Shaping a minibinder against a hemerythrin domain protein

The binder covers a helical surface of a hemerythrin HHE cation binding domain-containing protein from Polaribacter, where aromatic and aliphatic side chains lie between acidic residues and lysines.

Target sequence: MKATQTHTNFVKWLSAEDMHNDSKEWVLELEFLNDEYLFFEDLMRSYTLQLIDLQDYSKNKKIIEAIGNSRKENDNLKELIREHENKLEILIDGVDQPNEEEAYKNGHKSLLISFKNHLKEHKELKYSLFGIIKEIKKKEKQKRLINVE

Starting binder, 81 residues: QEEEEEEDEEEDEEFEEYKKAFGKLLRKLVKKAIRRARAGGDDDDTVKEVVKKAKKREKRLKRIFERFSLDELEVAIEVLE

Modelled complex:
């Protein structure tokens, strides 16, 4: 009983510390993505007329809307992770119940999956936006070379 | 094997060139913002706010670009020019 209790507490602390460190790292990354969303918005404002004038406007509009939705999901994930941290604090203070600890770990794994999917979507949207901007600048260069008067 | 090492060295040099160009561009943007605010006859409080915003934007762009790939840096410099 003493050895079981001591071993259980040691494993609980190591596991809780690992999940706490994960959550801190996820929030820091989501905060960094906020800086990138602001940059994307600057890009979209800078090229508003060219974005509307493209032949593939419907596709580009979907990408612009998806970036806005990605920013909202970024805020949602930060809130979910903060709530997740509050639950961890309660578990550390409270009763040693294996079922509640296992449920918390499953929630942590679910958040990890959501976080990784969000990062993947963000990266895909970033490359899509940059591709559109590169195409716009290529067309502008071609117009200048042809229409020199 | 030798091609891979040569490619890595070329990419590192190009990366440093883009970062150097980016630093120059950011300094020019801050100086330009300050000059426009002063030339416009704006009062001191308005000029201070413009400088604050320009430096905040500079800090944000520096953070982003430290983690950008080479392709992303190329786009960013073209946009800011």
């Amino acid at each position: 009983m003493k050895a079981t209790q001591t071993h259980t507490n040691f494993v609980k602390w190591l596991s809780a510390e690992d999940m706490h460190n994960d959550s801190k790292e996820w929030v820091l990354e989501l905060e960094f993505l906020n800086d990138e969303y602001l940059f994307f918005e600057d890009l979209m404002r800078s090229y508003t007329l060219q974005l509307i004038d493209l032949q593939d406007y419907s596709k580009n509009k979907k990408i612009i809307e998806a970036i806005g939705n990605s920013r909202k999901e970024n805020d949602n994930l930060k809130e979910l992770i903060r709530e997740h941290e509050n639950k961890l604090e309660i578990l550390i203070d409270g009763v040693d119940q294996p079922n509640e600890e296992e449920a918390y770990k499953n929630g942590h794994k679910s958040l990890l999956i959501s976080f990784k999917n969000h990062l993947k979507e963000h990266k895909e949207l970033k490359y899509s936006l940059f591709g559109i901007i590169k195409e716009i600048k290529k067309k502008e260069k071609q117009k200048r070379l042809i229409n020199v008067e | 094997q030798e091609e891979e090492e040569e490619e890595d060295e070329e990419e590192d040099e190009e990366f440093e060139e883009y970062k150097k160009a980016f630093g120059k561009l950011l300094r020019k943007l801050v100086k330009k913002a300050i000059r426009r605010a002063r030339a416009g006859g704006d009062d001191d409080d308005t000029v201070k706010e413009v400088v604050k915003k320009a430096k905040k934007r500079e800090k944000r762009l520096k953070r982003i670009f430290e983690r950008f790939s080479l392709d992303e840096l190329e786009v960013a410099i073209e946009v800011l020019e």

The binder's second helix lies along target Phe32, Asp35 and Phe39, and its third reaches target Leu43, Lys126 and Phe130. Nothing here is measured in a laboratory: structures and outcomes alike are computed. Each design is built on the best so far, called the baseline, and compared with it.

1. Arg63Pro with Arg67Gln, applied to the starting binder, is predicted to yield a far looser binder. The arginines form salt bridges with target Asp35 and Glu29, respectively, and the variant has no reliable placement. Both charges are lost, and proline may also disrupt the helix.

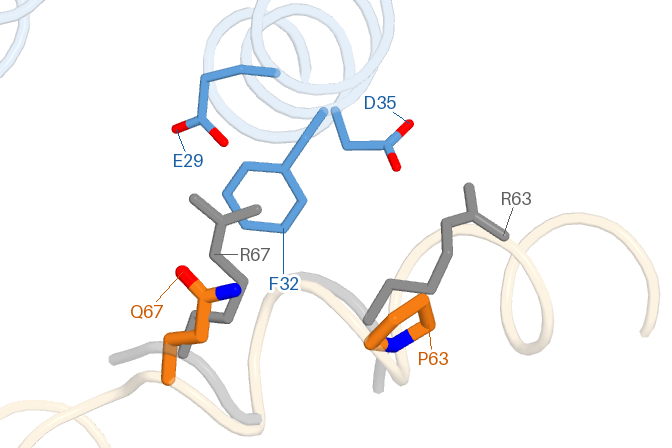
Arg63Pro and Arg67Gln are laid onto the earlier pose beside target Glu29, Phe32 and Asp35, with old side chains gray, new ones orange and target residues blue. Dashes in these pictures mark polar contacts in a single prediction; the text counts only contacts that most of the models share.

2. In simulations of the complex, the Phe65Leu, Glu72Ser, Val75Ile, Glu78Gln variant is predicted to bind far less favorably than the baseline. Its position is uncertain. Serine is probably too short to replace Glu72, which pairs with target Lys126 and lies against Tyr127 and Phe130, but the other mutations may contribute.

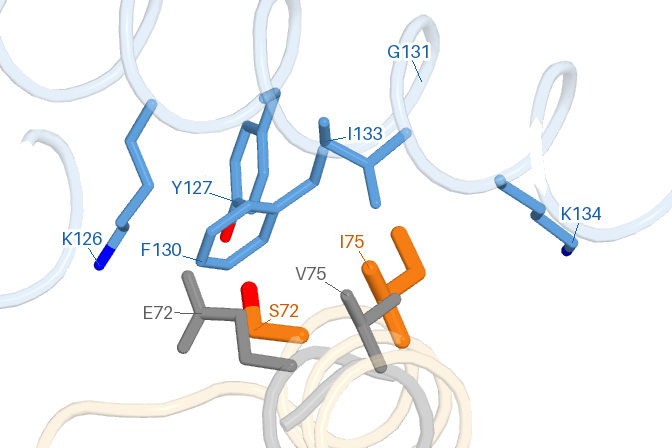
Glu72Ser and Val75Ile are shown near target Lys126, Tyr127, Phe130 and Lys134.

3. The Arg57Phe, Phe68Asn variant looks, in prediction, like a far worse binder than the baseline, and no dependable complex emerges. It gives up a charge that pairs with target Asp42 and a ring that rests on target Phe39 and Phe130. Either loss could matter.

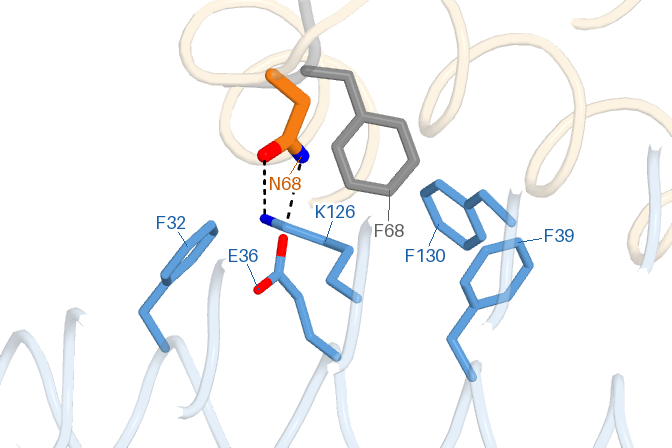
Phe68Asn is shown among target Glu36, Phe39 and Phe130.

4. The Asp42Phe, Arg67Asn, Glu72Gln, Val79Trp variant is compared with the baseline, and its predicted binding is judged better. Where valine touches target Leu43 and Tyr47, tryptophan covers target Phe39, Asp42 and Leu43 and hydrogen bonds to Ser46. Positions 67 and 72 lose their salt bridges, but Asn67 gains a backbone hydrogen bond to target Lys126, and binder Asp71 pairs with target Lys134. The binder's own residue 42 makes no lasting contact. The gains apparently outweigh the losses, and all four mutations enter the baseline.

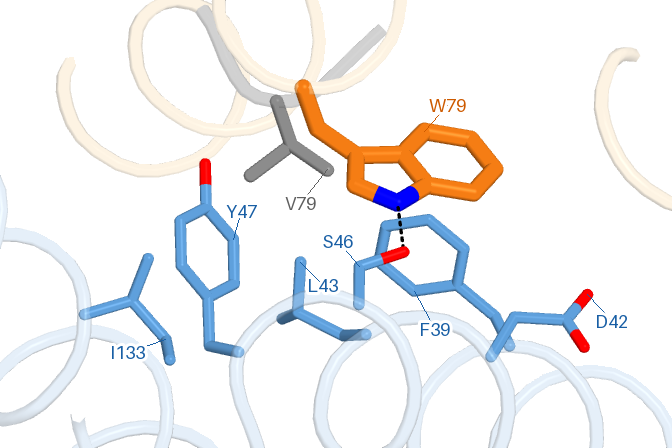
Val79Trp is shown with target Phe39, Asp42, Leu43, Ser46 and Tyr47.

5. Applying Phe68Met, Asp71Glu and Trp79Ile is expected to yield a far looser binder, one that cannot be placed with confidence. Two rings that touch target Phe39 disappear together, a plausible cause, although lengthening the acid paired with target Lys134 may also hurt.

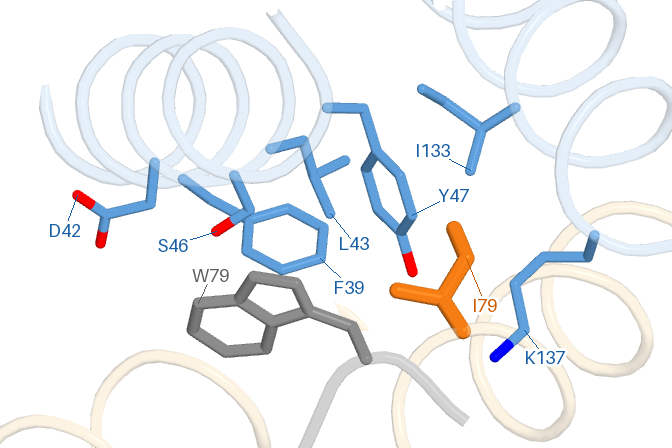
Trp79Ile is shown with target Phe39, Leu43 and Ser46.

6. In simulations, the Ile64Val, Gln72Glu, Trp79Ala variant is computed to bind far less favorably than the baseline and finds no clear position. Ile64 lies against target Phe32, Asp35, Glu36 and Phe39. Shortening it while removing the tryptophan may thin the packing of both helices, but the three effects cannot be separated.

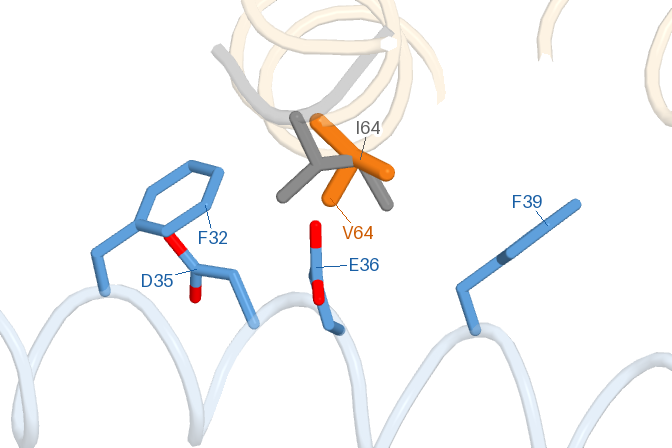
Ile64Val is shown against target Phe32, Asp35, Glu36 and Phe39.

7. The Arg63Lys, Ile64Phe, Gln72Asn, Glu78Arg variant looks, as modelled, like a far worse binder, with no trustworthy placement. Phenylalanine may crowd the space that Ile64 fills, and Arg78 would bring positive charge near target Lys137.

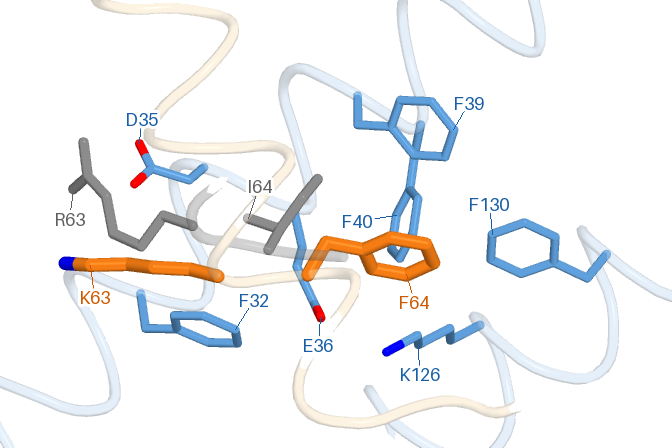
Ile64Phe and Arg63Lys are laid onto the earlier pose near target Phe32, Asp35, Glu36 and Phe39.

8. The Glu2Asn, Phe68Tyr, Gln72Glu variant is weighed against the baseline, and its computed binding is judged better. Tyr68 keeps the ring's contacts with target Phe39, Lys126 and Phe130 and adds a hydrogen bond to target Glu36, as its hydroxyl allows. The restored Glu72 pairs with target Lys126 and hydrogen bonds to Tyr127. Residue 2 has no stable contact, so these polar links are the likely gain. All three mutations are kept.

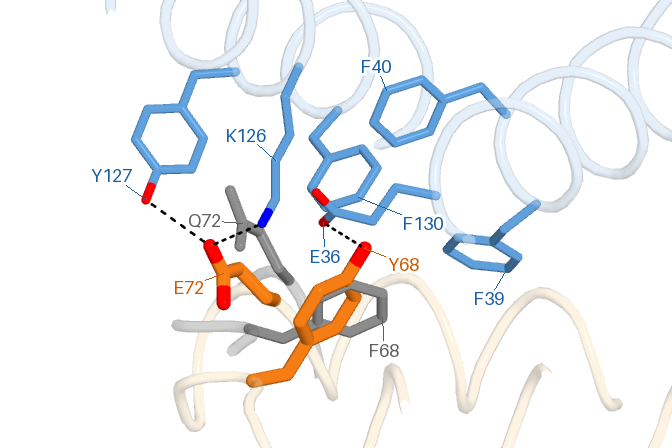
Phe68Tyr and Gln72Glu are shown with target Glu36, Lys126, Tyr127 and Phe130.

9. Leu61Val, Ile64Val and Glu78Gln together are predicted to yield a far looser binder. Residue 61 loses target Phe39, residue 64 loses target Phe32, and residue 78 loses a salt bridge with target Lys141. The valines seem too short to reach the aromatic rings.

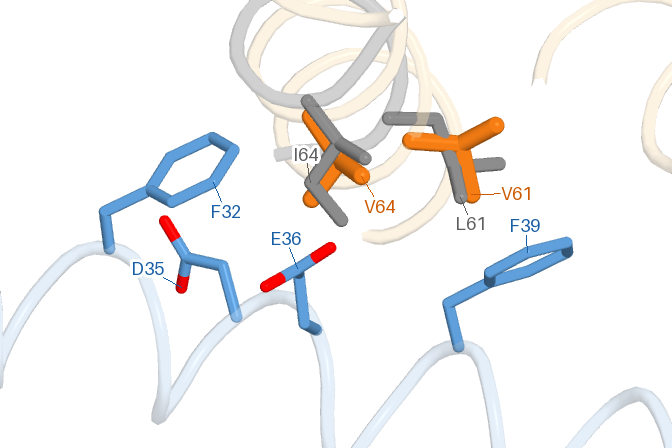
Leu61Val and Ile64Val are shown near target Phe32, Asp35, Glu36 and Phe39.

10. In simulations, the Glu72Phe, Val75Ile variant is predicted to bind far less favorably than the baseline. Phe72 still touches target Lys126, Tyr127 and Phe130 but cannot make glutamate's salt bridge or hydrogen bond. Ile75, although larger than valine, loses target Leu43 and Ile133. Added nonpolar bulk appears a poor substitute for fit.

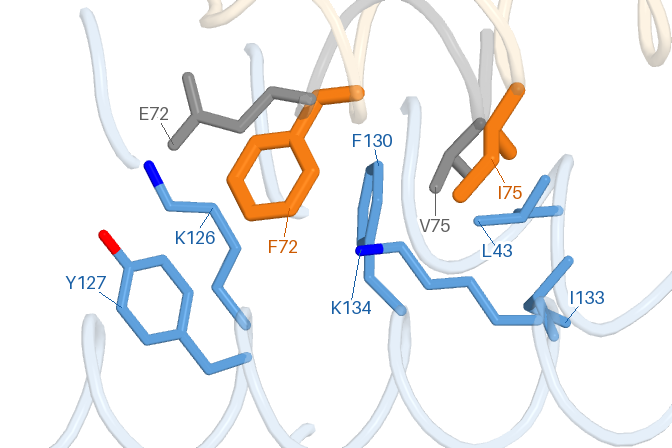
Glu72Phe and Val75Ile are shown with target Leu43, Lys126, Tyr127, Phe130 and Ile133.

11. The Arg60Asp, Ile64Asn variant looks like a far worse binder in the prediction, which leaves its position unresolved. Arg60 lies on target Asp35 and Leu38, so an aspartate there may be repelled, while Asn64 offers a polar group to target Phe32.

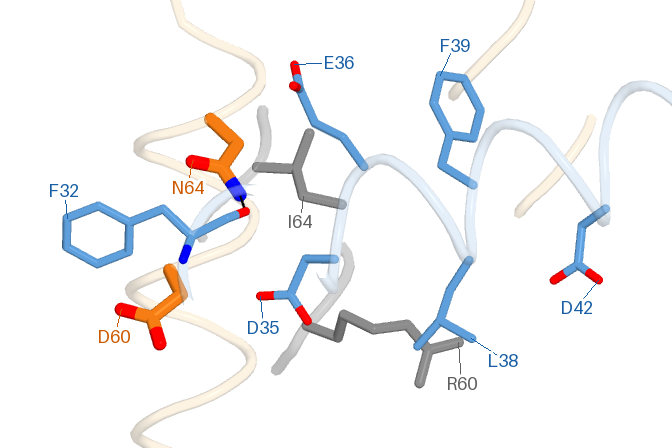
Arg60Asp and Ile64Asn are shown near target Phe32, Asp35 and Leu38.

12. The Arg57Tyr, Arg60Asn, Val75Glu variant is set against the baseline, and its predicted binding is judged far worse. No convincing complex forms. Two arginines leave the target's acidic edge, and Glu75 would put a charge where valine meets target Leu43, Phe130 and Ile133, probably at a cost in lost hydration.

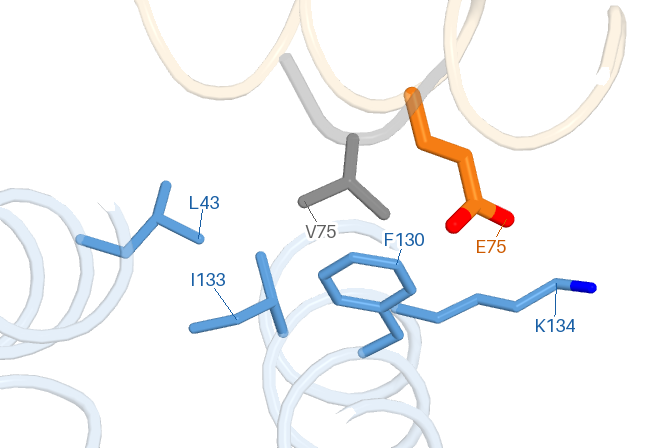
Val75Glu is shown among target Leu43, Phe130, Ile133 and Lys134.

13. Phe65Asn with Asn67Arg is predicted to yield a tighter binder. Arg67 keeps the contact with target Phe32 and recovers the salt bridge to Glu29. Residue 65 leaves target Phe39, but binder Ile64 and Ala76 now touch that ring, suggesting that Phe65 is dispensable. Both mutations are carried forward, even though binder Arg57 now sits near the like charge of target Arg45.

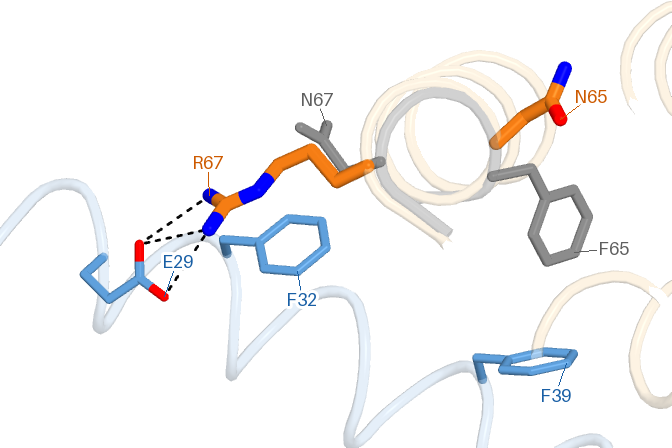
Phe65Asn and Asn67Arg are shown with target Glu29, Phe32 and Phe39.

14. In simulations, the Glu78Leu, Trp79Ala variant is predicted to bind more favorably than the baseline. Leu78 adds target Lys134 to the existing contact with Lys137, presumably along their nonpolar stems. Ala79 gives up tryptophan's broad reach but touches target Leu43 and Ile133 and makes a backbone hydrogen bond to Tyr47. Binder Leu80 reaches target Phe39, and the close approach to target Arg45 disappears. Both mutations are kept. Trp79Ala also occurs in design 6, so the result evidently depends on the residues around it.

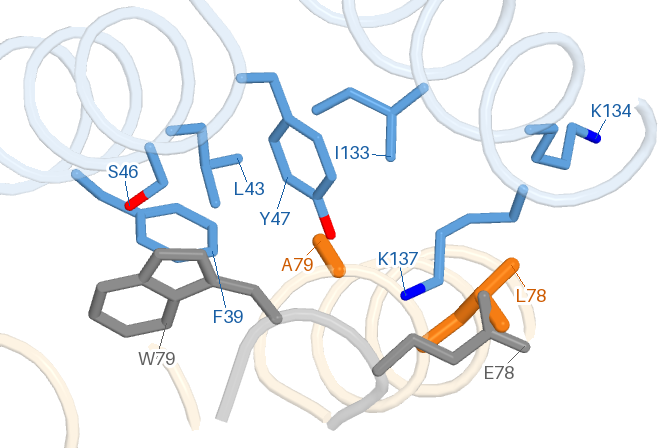
Glu78Leu and Trp79Ala are shown with target Leu43, Tyr47, Ile133, Lys134 and Lys137.

15. The Ala76Lys, Glu81Asp variant looks, as computed, like a far worse binder. Residue 76 still touches target Phe39, but binder Leu80 loses that ring, Leu78 loses target Lys134, and Tyr68 trades target Phe32 for Lys126. Residue 81 gives up only a glancing contact with target Lys137, so the long, charged Lys76 is the likelier disturbance.

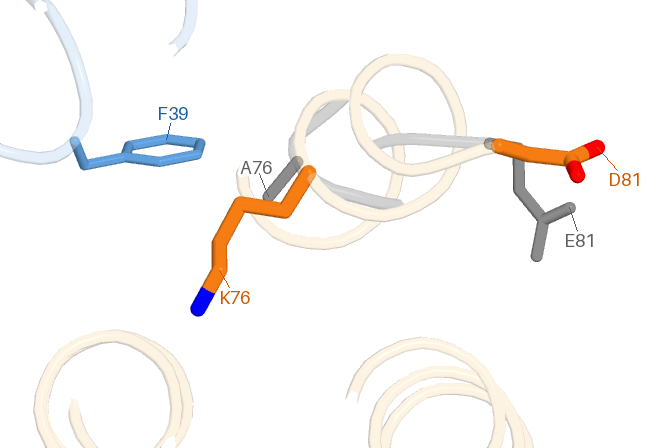
Ala76Lys and Glu81Asp are shown with target Phe39.

16. The Ile64Lys, Arg67Tyr, Val75Phe, Ala79Tyr variant is compared with the baseline, and its modelled binding is judged far worse. It cannot be reliably positioned. Possible causes include a charge beside target Phe39, the lost pairing with target Glu29, and crowding at target Phe130.

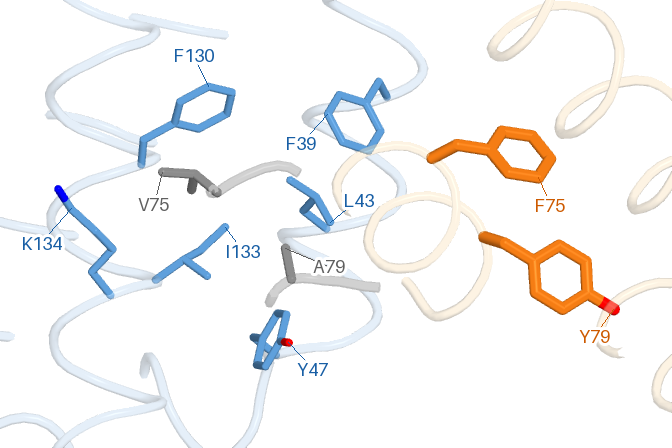
Val75Phe and Ala79Tyr are laid onto the earlier pose near target Leu43, Tyr47, Phe130 and Ile133.

Design 14 is the best overall and is predicted to bind far better than the start. It carries Glu2Asn, Asp42Phe, Phe65Asn, Phe68Tyr, Glu78Leu and Val79Ala, of which only the last three contact the target steadily.

Final sequence: QNEEEEEDEEEDEEFEEYKKAFGKLLRKLVKKAIRRARAGGFDDDTVKEVVKKAKKREKRLKRINERYSLDELEVAILALE

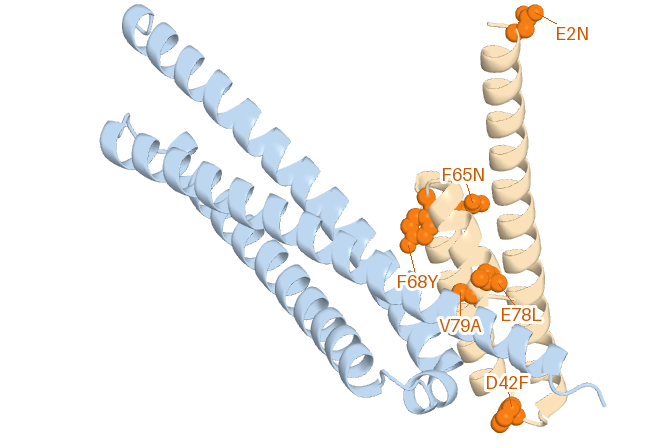
The whole final complex is shown with the target pale blue, the binder pale orange and side chains that differ from the start as orange spheres.

Against this target, the predictions favor a closely fitted nonpolar center. Binder Leu61, Ile64, Ala76 and Leu80 gather around target Phe39, Val75 meets target Phe130, and Leu78 lies along target Lys134 and Lys137. Position 79 accepts tryptophan or alanine, depending on context. Around this center the predictions favor matched polar partners: binder arginines 57, 63 and 67 for target Asp42, Asp35 and Glu29, Tyr68 for target Glu36, and Glu72 for target Lys126 and Tyr127.

They disfavor designs that shorten Leu61, replace Ile64 or Val75, put charge in the center, strip the arginines from the acidic edge or place proline in the second helix. Because every design changes several residues, these preferences are inferences from combinations.